Nanobody variants against an HxlR family transcriptional regulator

Target, an HxlR family transcriptional regulator: MSPEDIPPGAPQAAEHAHGAFENAVDEVGDRWSLLIVWAAAHGTTRFDDFHRDLNVARNILSNRLRRLVDLGILEKRPVRDGARRMEYALTIKGMALRDVLGELMAWGRAWGRKFPAEVGAGAGARRS

Starting nanobody (numbered sequentially, not by an antibody scheme): EVQLVESGGRLVRTGGSLRLSCAASGYTFDTYSMGWFRQAPGKEREVVAAITGRGGATMYADSVKGRFTISRDNAKNTVYLQMNSLKPEDTAVYYCARIWSVRGSSGNFLSYDKWGQGTQVTVSS

Predicted complex (target, then binder):
């Protein structure tokens, strides 16, 4: 979904649909964005937990989390009112993306192949 | 202490316009999504619109798309709901709320942990 909302009632041309898809791919069509959102959907909130669970370099993780916050997919917020400690959480936009990823997971479960290199790679689909 | 204060609700005619405001205090306003909700008599409270903390994304209920616009001014700690082309079905008490996502046993869902006291909007025929 583009970070710019399309107003209700706007003309829906085939090229707008194609442009929206390209925008979505440009925003979140990379491995780390998708794995971060999936991890957040499964309860990961803290930088160190993302780093550990995804086995991703800290510089890459920091830049990607900042980008996802800038895009409105995540919010970085205090763990409680007044706290200095911060956490990441899905926004309404991020929860909509999580739902899309659930469909991707269902597709992968039905049609995909399992690869040994995926063991311990991150918070991908849970066994349940 | 977190406080949310709605204002701007009043009686308006069908087809009219109205802008609601929600003043927030007591927390880091721009780090949280905010939403507008409404409750008509005898009905459950329903989401009307939501906006992310930095304002990068909005969501609307189907019943208000094209007529209502949510916005925020983070410098003023205020979220707004511009309501145009009002209908009698829009009659309700309108609430603003702070939104966050939480992890529950069935997956993530939205939680609404702070609410204002509401402002009455009445749309007459």
């Amino acid at each position: 979904m583009s970070p710019e909302d399309i107003p209700p009632g706007a003309p829906q041309a085939a090229e707008h649909a194609h442009g929206a898809f390209e925008n979505a791919v440009d925003e979140v069509g990379d491995r780390w964005s998708l794995l971060i959102v999936w991890a957040a959907a499964h309860g990961t909130t803290r930088f160190d937990d993302f780093h550990r669970d995804l086995n991703v370099a800290r510089n890459i993780l920091s830049n990607r989390l900042r980008r996802l916050v800038d895009l409105g997919i995540l919010e970085k917020r205090p763990v409680r009112d007044g706290a200095r400690r911060m956490e990441y959480a899905l926004t309404i936009k991020g929860m909509a993306l999580r739902d899309v990823l659930g469909e991707l997971m269902a597709w992968g479960r039905a049609w995909g192949r399992k690869f040994p290199a995926e063991v311990g790679a991150g918070a991908g689909a849970r066994r349940s | 202490e977190v406080q949310l204060v709605e204002s701007g609700g009043r009686l308006v005619r069908t087809g009219g316009s109205l802008r609601l405001s929600c003043a927030a205090s007591g927390y880091t306003f721009d780090t949280y999504s905010m939403g507008w909700f409404r409750q008509a008599p005898g009905k459950e409270r329903e989401v009307v619109a939501a906006i992310t903390g930095r304002g990068g994304a909005t969501m609307y209920a189907d019943s208000v798309k094209g007529r209502f616009t949510i916005s925020r001014d983070n410098a003023k700690n205020t979220v707004y709901l511009q309501m145009n082309s009002l209908k009698p079905e829009d009659t309700a008490v309108y609430y603003c709320a702070r939104i966050w996502s939480v992890r529950g046993s069935s997956g993530n869902f939205l939680s609404y942990d702070k609410w204002g006291q509401g402002t009455q909007v009445t749309v007459s025929s």

All structures here are computed models, so every effect on binding is a prediction rather than a measurement.

1. Ala50Glu, in the nanobody's CDR2, ranks lower than the starting design. A methyl side chain gives way to a longer, negatively charged one. Neither version is placed reliably on the target, so contacts cannot explain the loss, and Ala50 stays.

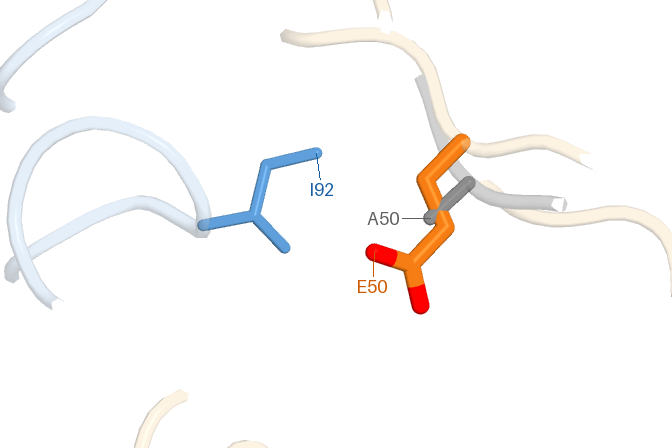
Ala50Glu, with the old side chain in gray, the new one in orange and target Ile92 in blue. The close-ups each come from a single predicted structure, whose polar contacts are dashed; the text counts only contacts that most of the models share.

2. Tyr32Asp, in CDR1, is a predicted loss against the starting design. The substitution trades a broad aromatic ring for a short carboxylate. The ring may offer useful packing surface, but the binding mode is uncertain with either residue. Tyr32 is kept.

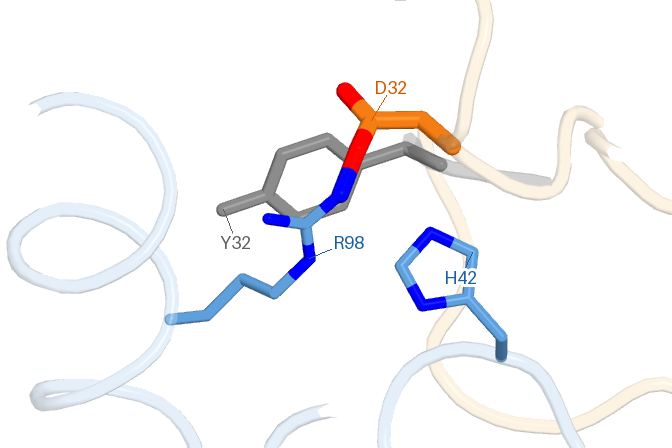
Tyr32Asp, with the old binder laid onto the new pose and target His42 and Arg98 drawn.

3. With Lys114Tyr, in CDR3, predicted binding is weaker than for the starting design. A flexible, positively charged side chain becomes a neutral aromatic one. The charge may matter, although neither model is dependable enough to identify a partner for it. Lys114 remains.

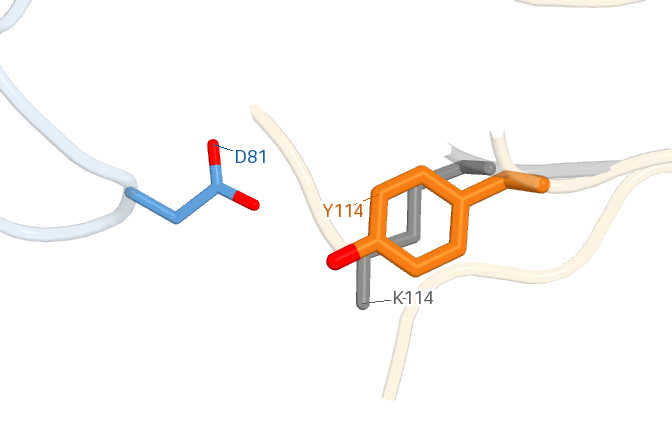
Lys114Tyr, shown with target Asp81.

4. Ser101Thr, in CDR3, ranks about level with the starting design. Threonine keeps the hydroxyl and adds a methyl group. Unlike the start, this mutant adopts a defined pose: Thr101 makes a backbone hydrogen bond to target Arg77, hydrogen-bonds to the backbone of target Leu90, and rests against target Leu90 and Met95. These contacts bring no predicted gain, and the substitution is not carried forward.

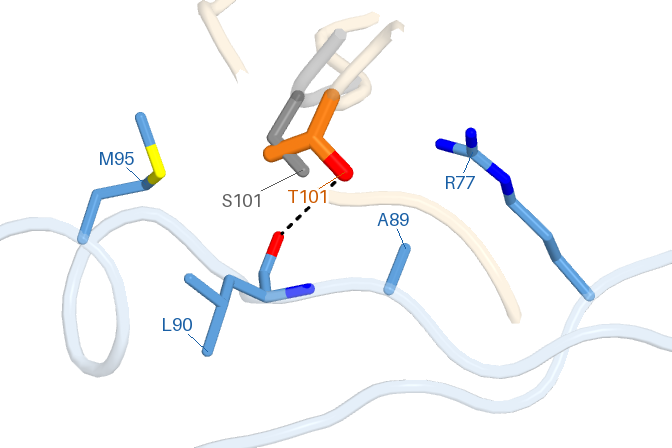
Ser101Thr, shown with target Arg77, Ala89, Leu90 and Met95.

5. Ser33Asn, in CDR1, ranks lower than the starting design. A small hydroxyl side chain is replaced by a larger amide with different hydrogen-bonding geometry. With no trustworthy pose for either, the cause is unresolved, and the start remains the best design so far.

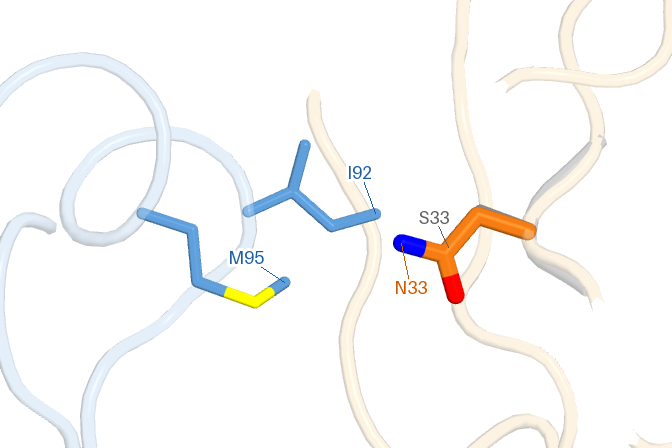
Ser33Asn, with the old binder laid onto the new pose and target Ile92 and Met95 drawn.

6. Thr31Ser, in CDR1, ranks higher than the starting design. Where the start has no settled placement, Ser31 hydrogen-bonds to the backbone of target Lys76 and lies against target Arg77. Dropping the methyl while keeping the hydroxyl may let the loop approach this target strand more easily. The mutant becomes the best design so far.

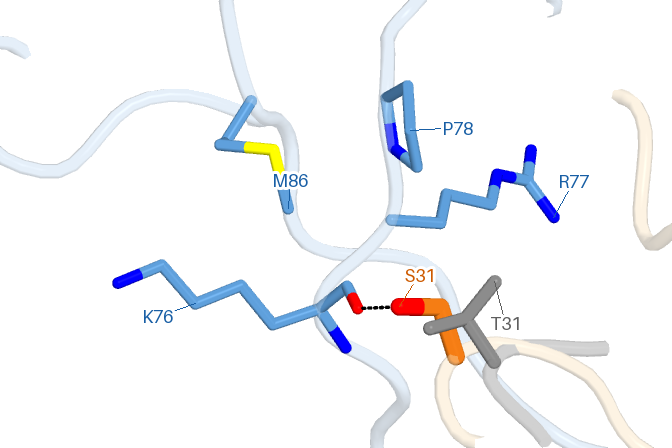
Thr31Ser, shown with target Lys76, Arg77, Pro78 and Met86.

7. Arg98Glu, in the binder's CDR3, is a large predicted loss against the Thr31Ser design. Binder Arg98 forms a salt bridge with target Asp81, a loop residue, whereas the mutant no longer docks in a reliable way. Losing the positive partner for Asp81 is the likely cause, and repulsion between the two carboxylates could add to it. The arginine stays.

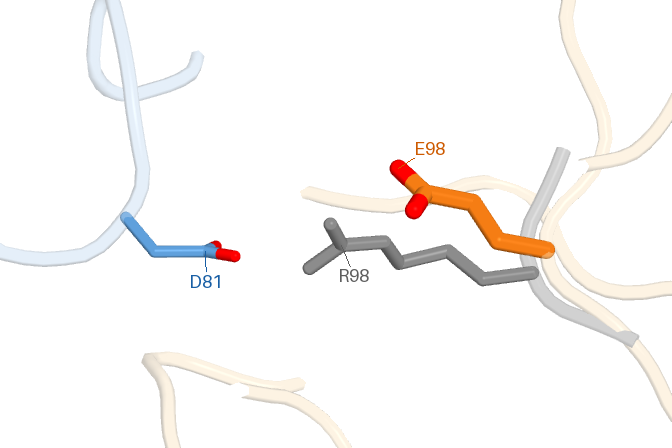
Arg98Glu, with the mutant laid onto the earlier design's pose and target Asp81 drawn.

8. Ala50Val, in CDR2, makes predicted binding much stronger than that of the Thr31Ser design. Alanine only grazes Ile92, on a target helix, while valine packs against it. The branched, nonpolar side chain probably fills a gap beside this hydrophobic residue, a setting that would also suit the earlier glutamate poorly. The best design so far is now Thr31Ser + Ala50Val.

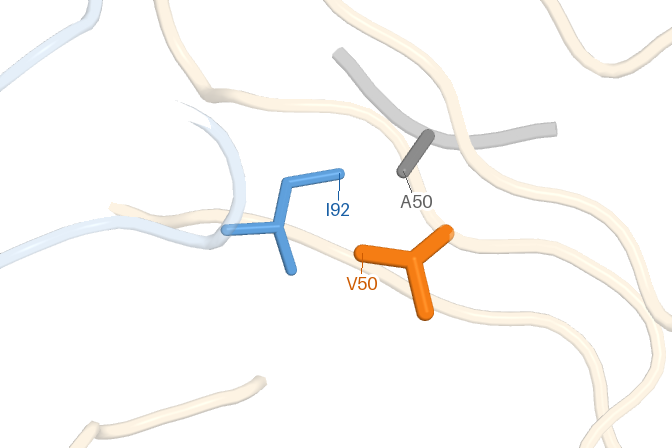
Ala50Val, shown with target Ile92.

9. Ala57Leu, in CDR2, ranks far lower than Thr31Ser + Ala50Val. Both alanine and leucine contact target Lys93, but with leucine the nanobody shifts on the target. This suggests that the larger side chain cannot be accommodated without disturbing the rest of the interface. Ala57 is retained.

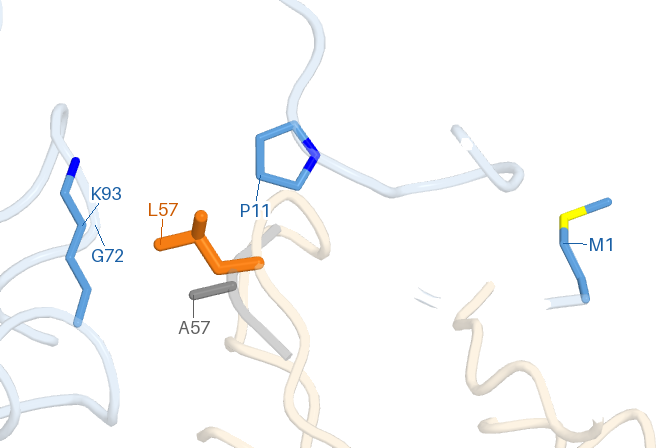
Ala57Leu, shown with target Met1, Pro11, Gly72 and Lys93.

10. Ala57Trp brings a large predicted loss relative to the best design so far. The indole keeps alanine's contact with target Lys93 and also reaches target Ile92. Elsewhere, binder Ser31 gains packing against target Arg77, and binder Thr52 against target Gly72. The added contacts do not explain the loss, but the leucine and tryptophan results together suggest that position 57 needs a small residue. Alanine stays.

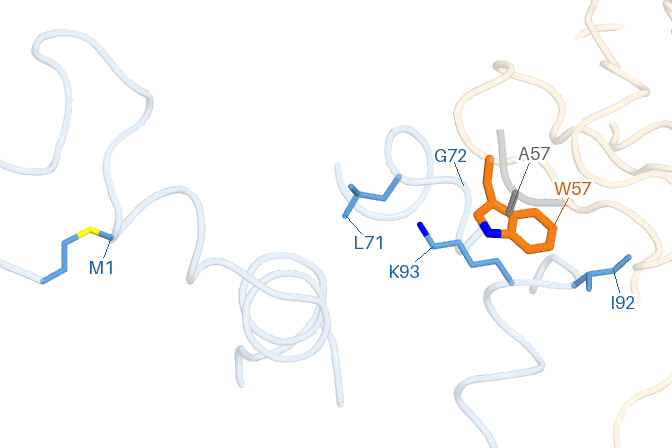
Ala57Trp, shown with target Met1, Leu71, Gly72, Ile92 and Lys93.

11. With Arg54Tyr, in CDR2, predicted binding is weaker than for the best design so far. Tyrosine preserves the packing against target Val69 but cannot form arginine's salt bridge with target Asp70. Binder Gly53 also loses its backbone hydrogen bond to target Glu75, and binder Ala57 its contact with target Lys93. New packing of binder Ser31 against target Arg77 and binder Thr52 against target Gly72 apparently fails to offset these losses, and Arg54 is kept.

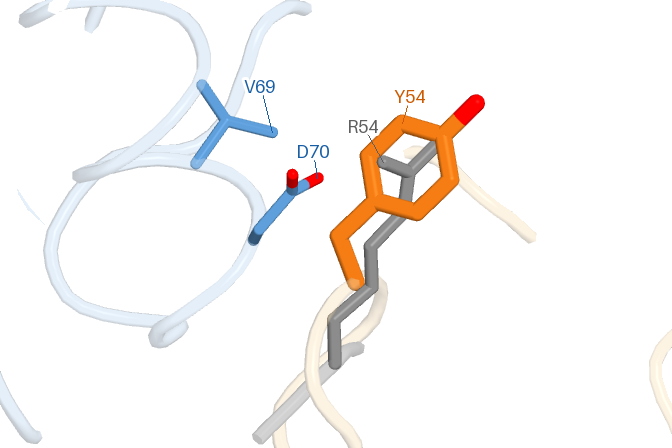
Arg54Tyr, shown with target Val69 and Asp70.

12. Tyr27His, in CDR1, ranks lower than the best design so far. Tyrosine just brushes target Asp81, and the smaller histidine makes no lasting contact with the target. So faint a contact explains little, and the tyrosine may instead help to shape CDR1. The substitution is dropped.

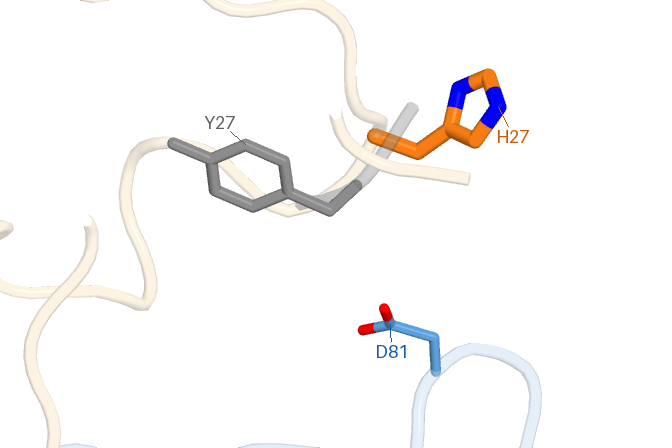
Tyr27His, shown with target Asp81.

13. Gly56Leu, in CDR2, is a predicted loss against the best design so far. Glycine has no consistent target contact. Leucine reaches target Leu71, but nearby binder Arg54 loses its packing against target Val69. Glycine permits backbone shapes that other residues disfavor, so it may help the loop present Arg54. Gly56 remains.

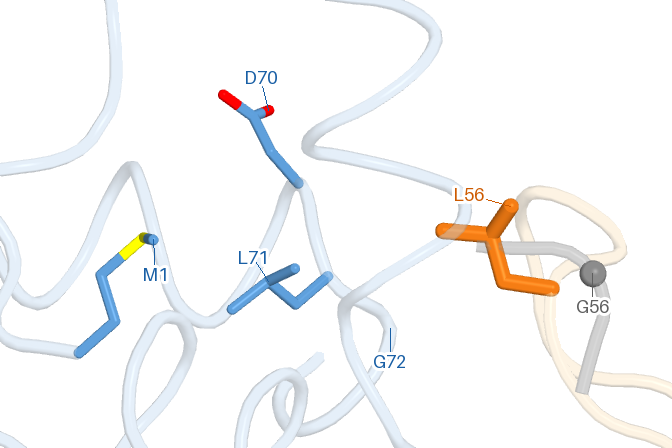
Gly56Leu, shown with target Met1, Asp70, Leu71 and Gly72.

14. Thr52Gly, in CDR2, leaves predicted binding much weaker than in the best design so far. Threonine sits against target Thr91 and Ile92, whereas glycine has only a glancing contact with target Glu75. Removing the side chain probably leaves a gap at the Ile92 patch and may loosen the loop. Thr52 is retained.

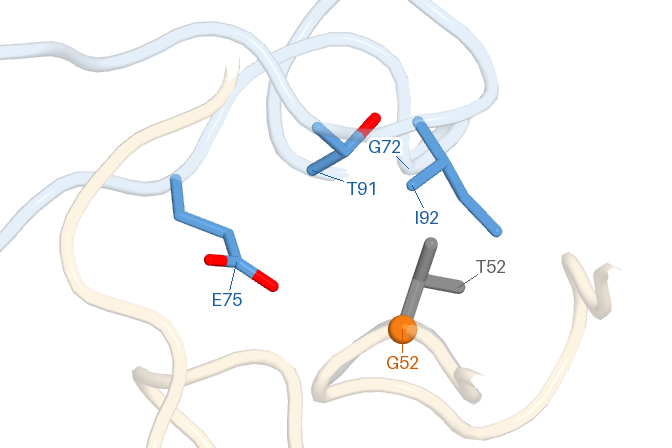
Thr52Gly, shown with target Gly72, Glu75, Thr91 and Ile92.

15. Gly56Tyr ranks far lower than the best design so far. The ring meets target Asp70, where glycine makes no stable contact, and binder Arg54 again comes away from target Val69. Leucine and tyrosine cost the same neighboring contact, which supports the inference that bulk here distorts CDR2. Glycine stays.

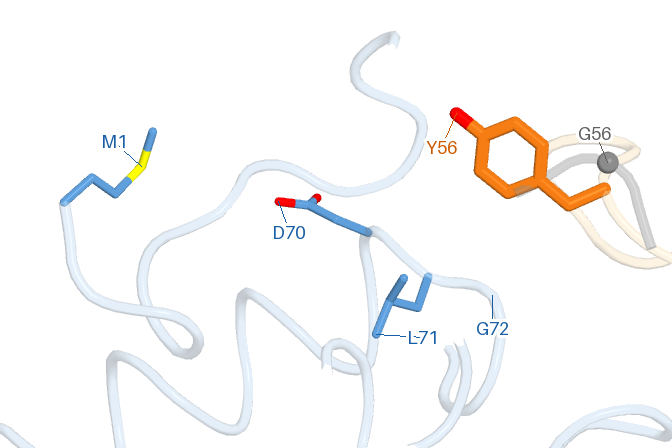
Gly56Tyr, shown with target Met1, Asp70, Leu71 and Gly72.

16. Thr58Gln, in CDR2, gives a predicted loss relative to the best design so far. Threonine's light touch on target Ile92 disappears and glutamine finds no regular partner, although binder Ser31 gains packing against target Arg77. These small changes do not clearly account for the result. Threonine's branched side chain may better support the local backbone, and it is kept.

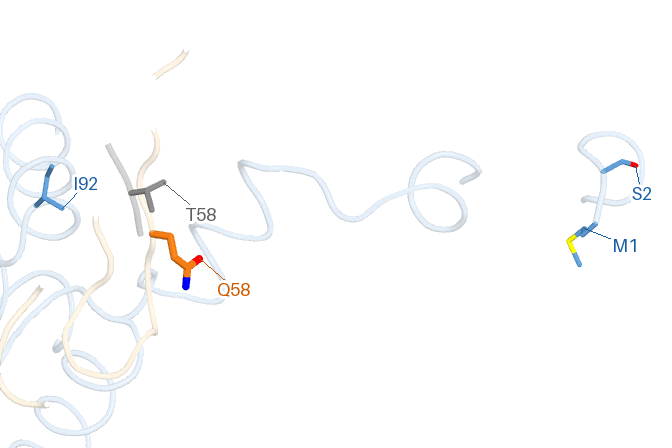
Thr58Gln, shown with target Met1, Ser2 and Ile92.

17. With Arg98Ser, in the binder's CDR3, predicted binding is far weaker than for the best design so far. The salt bridge to target Asp81 is gone, and the nanobody's placement becomes uncertain. Because neutral serine also causes a large loss, the missing arginine seems enough to explain the earlier glutamate result without invoking repulsion. Binder Arg98 remains.

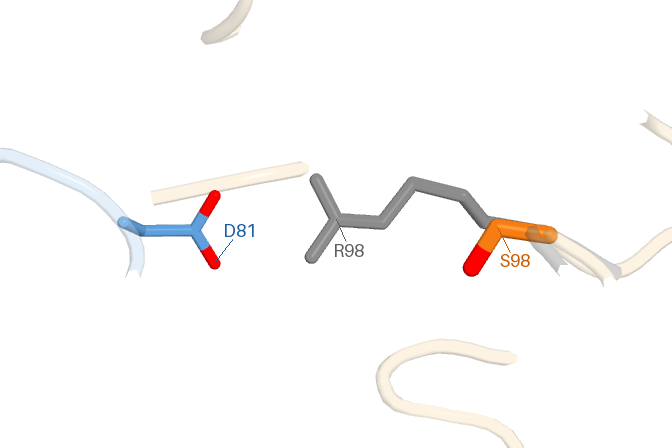
Arg98Ser, with the mutant laid onto the earlier design's pose and target Asp81 drawn.

18. Leu110Val, in CDR3, ranks higher than Thr31Ser + Ala50Val. Leucine lies against target Ile92 and Met95, while the shorter valine has no persistent target contact, so direct contacts do not explain the gain. One possibility is that valine eases crowding among the binder residues around target Ile92. The substitution is carried forward.

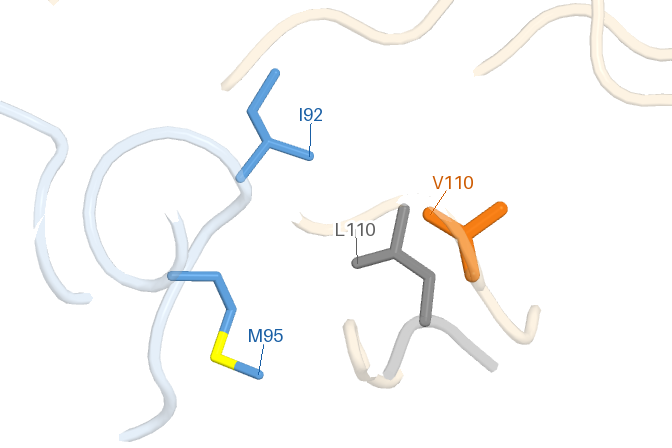
Leu110Val, shown with target Ile92 and Met95.

The best design overall is Thr31Ser + Ala50Val + Leu110Val, which ranks far higher than the start and has a confidently predicted interface.

Final nanobody: EVQLVESGGRLVRTGGSLRLSCAASGYTFDSYSMGWFRQAPGKEREVVAVITGRGGATMYADSVKGRFTISRDNAKNTVYLQMNSLKPEDTAVYYCARIWSVRGSSGNFVSYDKWGQGTQVTVSS

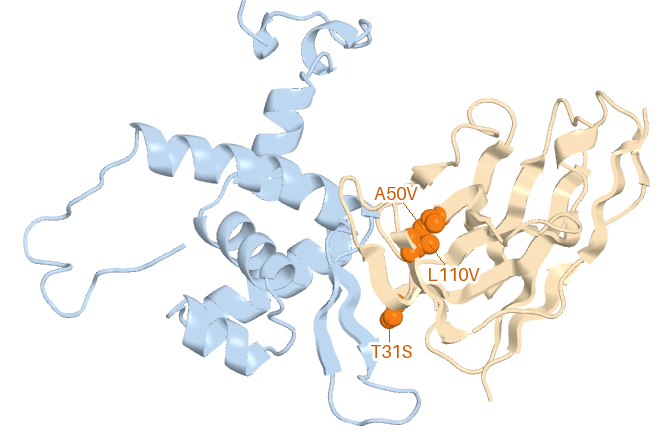
The whole final complex, with the target in pale blue, the binder in pale orange and the side chains of Thr31Ser + Ala50Val + Leu110Val as orange spheres.

The predictions favor a binder that surrounds target Ile92 with modestly sized, largely nonpolar side chains. In the final model, binder Val50, Thr52, Met59 and Val102 all meet this residue, and Val102 also reaches target Thr91 and Met95. Valine is strongly preferred to alanine at position 50, as is threonine to glycine at 52. At 110, valine is preferred to leucine even though it gives up contact with the patch.

They also favor positive charges facing the target's acidic residues. Binder Arg98 and Lys114 form salt bridges with target Asp81, and binder Arg54 pairs with target Asp70. Every replacement tried at these positions ranks lower, most sharply at 98. Binder Asp113 sits close to the like-charged target Asp81, but no mutant tests its effect.

Backbone hydrogen bonds appear to align the loops: binder Ser33 and Gly53 with target Glu75, binder Trp100 with target Arg77, and binder Gly104 and Ser106 with target Arg98 and Asp99, respectively. The aromatic rings of binder Tyr32 and Trp100 lie against target Arg77. Serine is favored over asparagine at binder position 33 and over threonine at 31, although Ser31 is not among the final model's main contacts.

The changes to avoid, by these predictions, are removing the binder's paired positive charges, placing an acid at position 32 or 50, stripping the side chain from 52, and adding bulk at Gly56 or Ala57, where larger residues touch the target yet rank lower.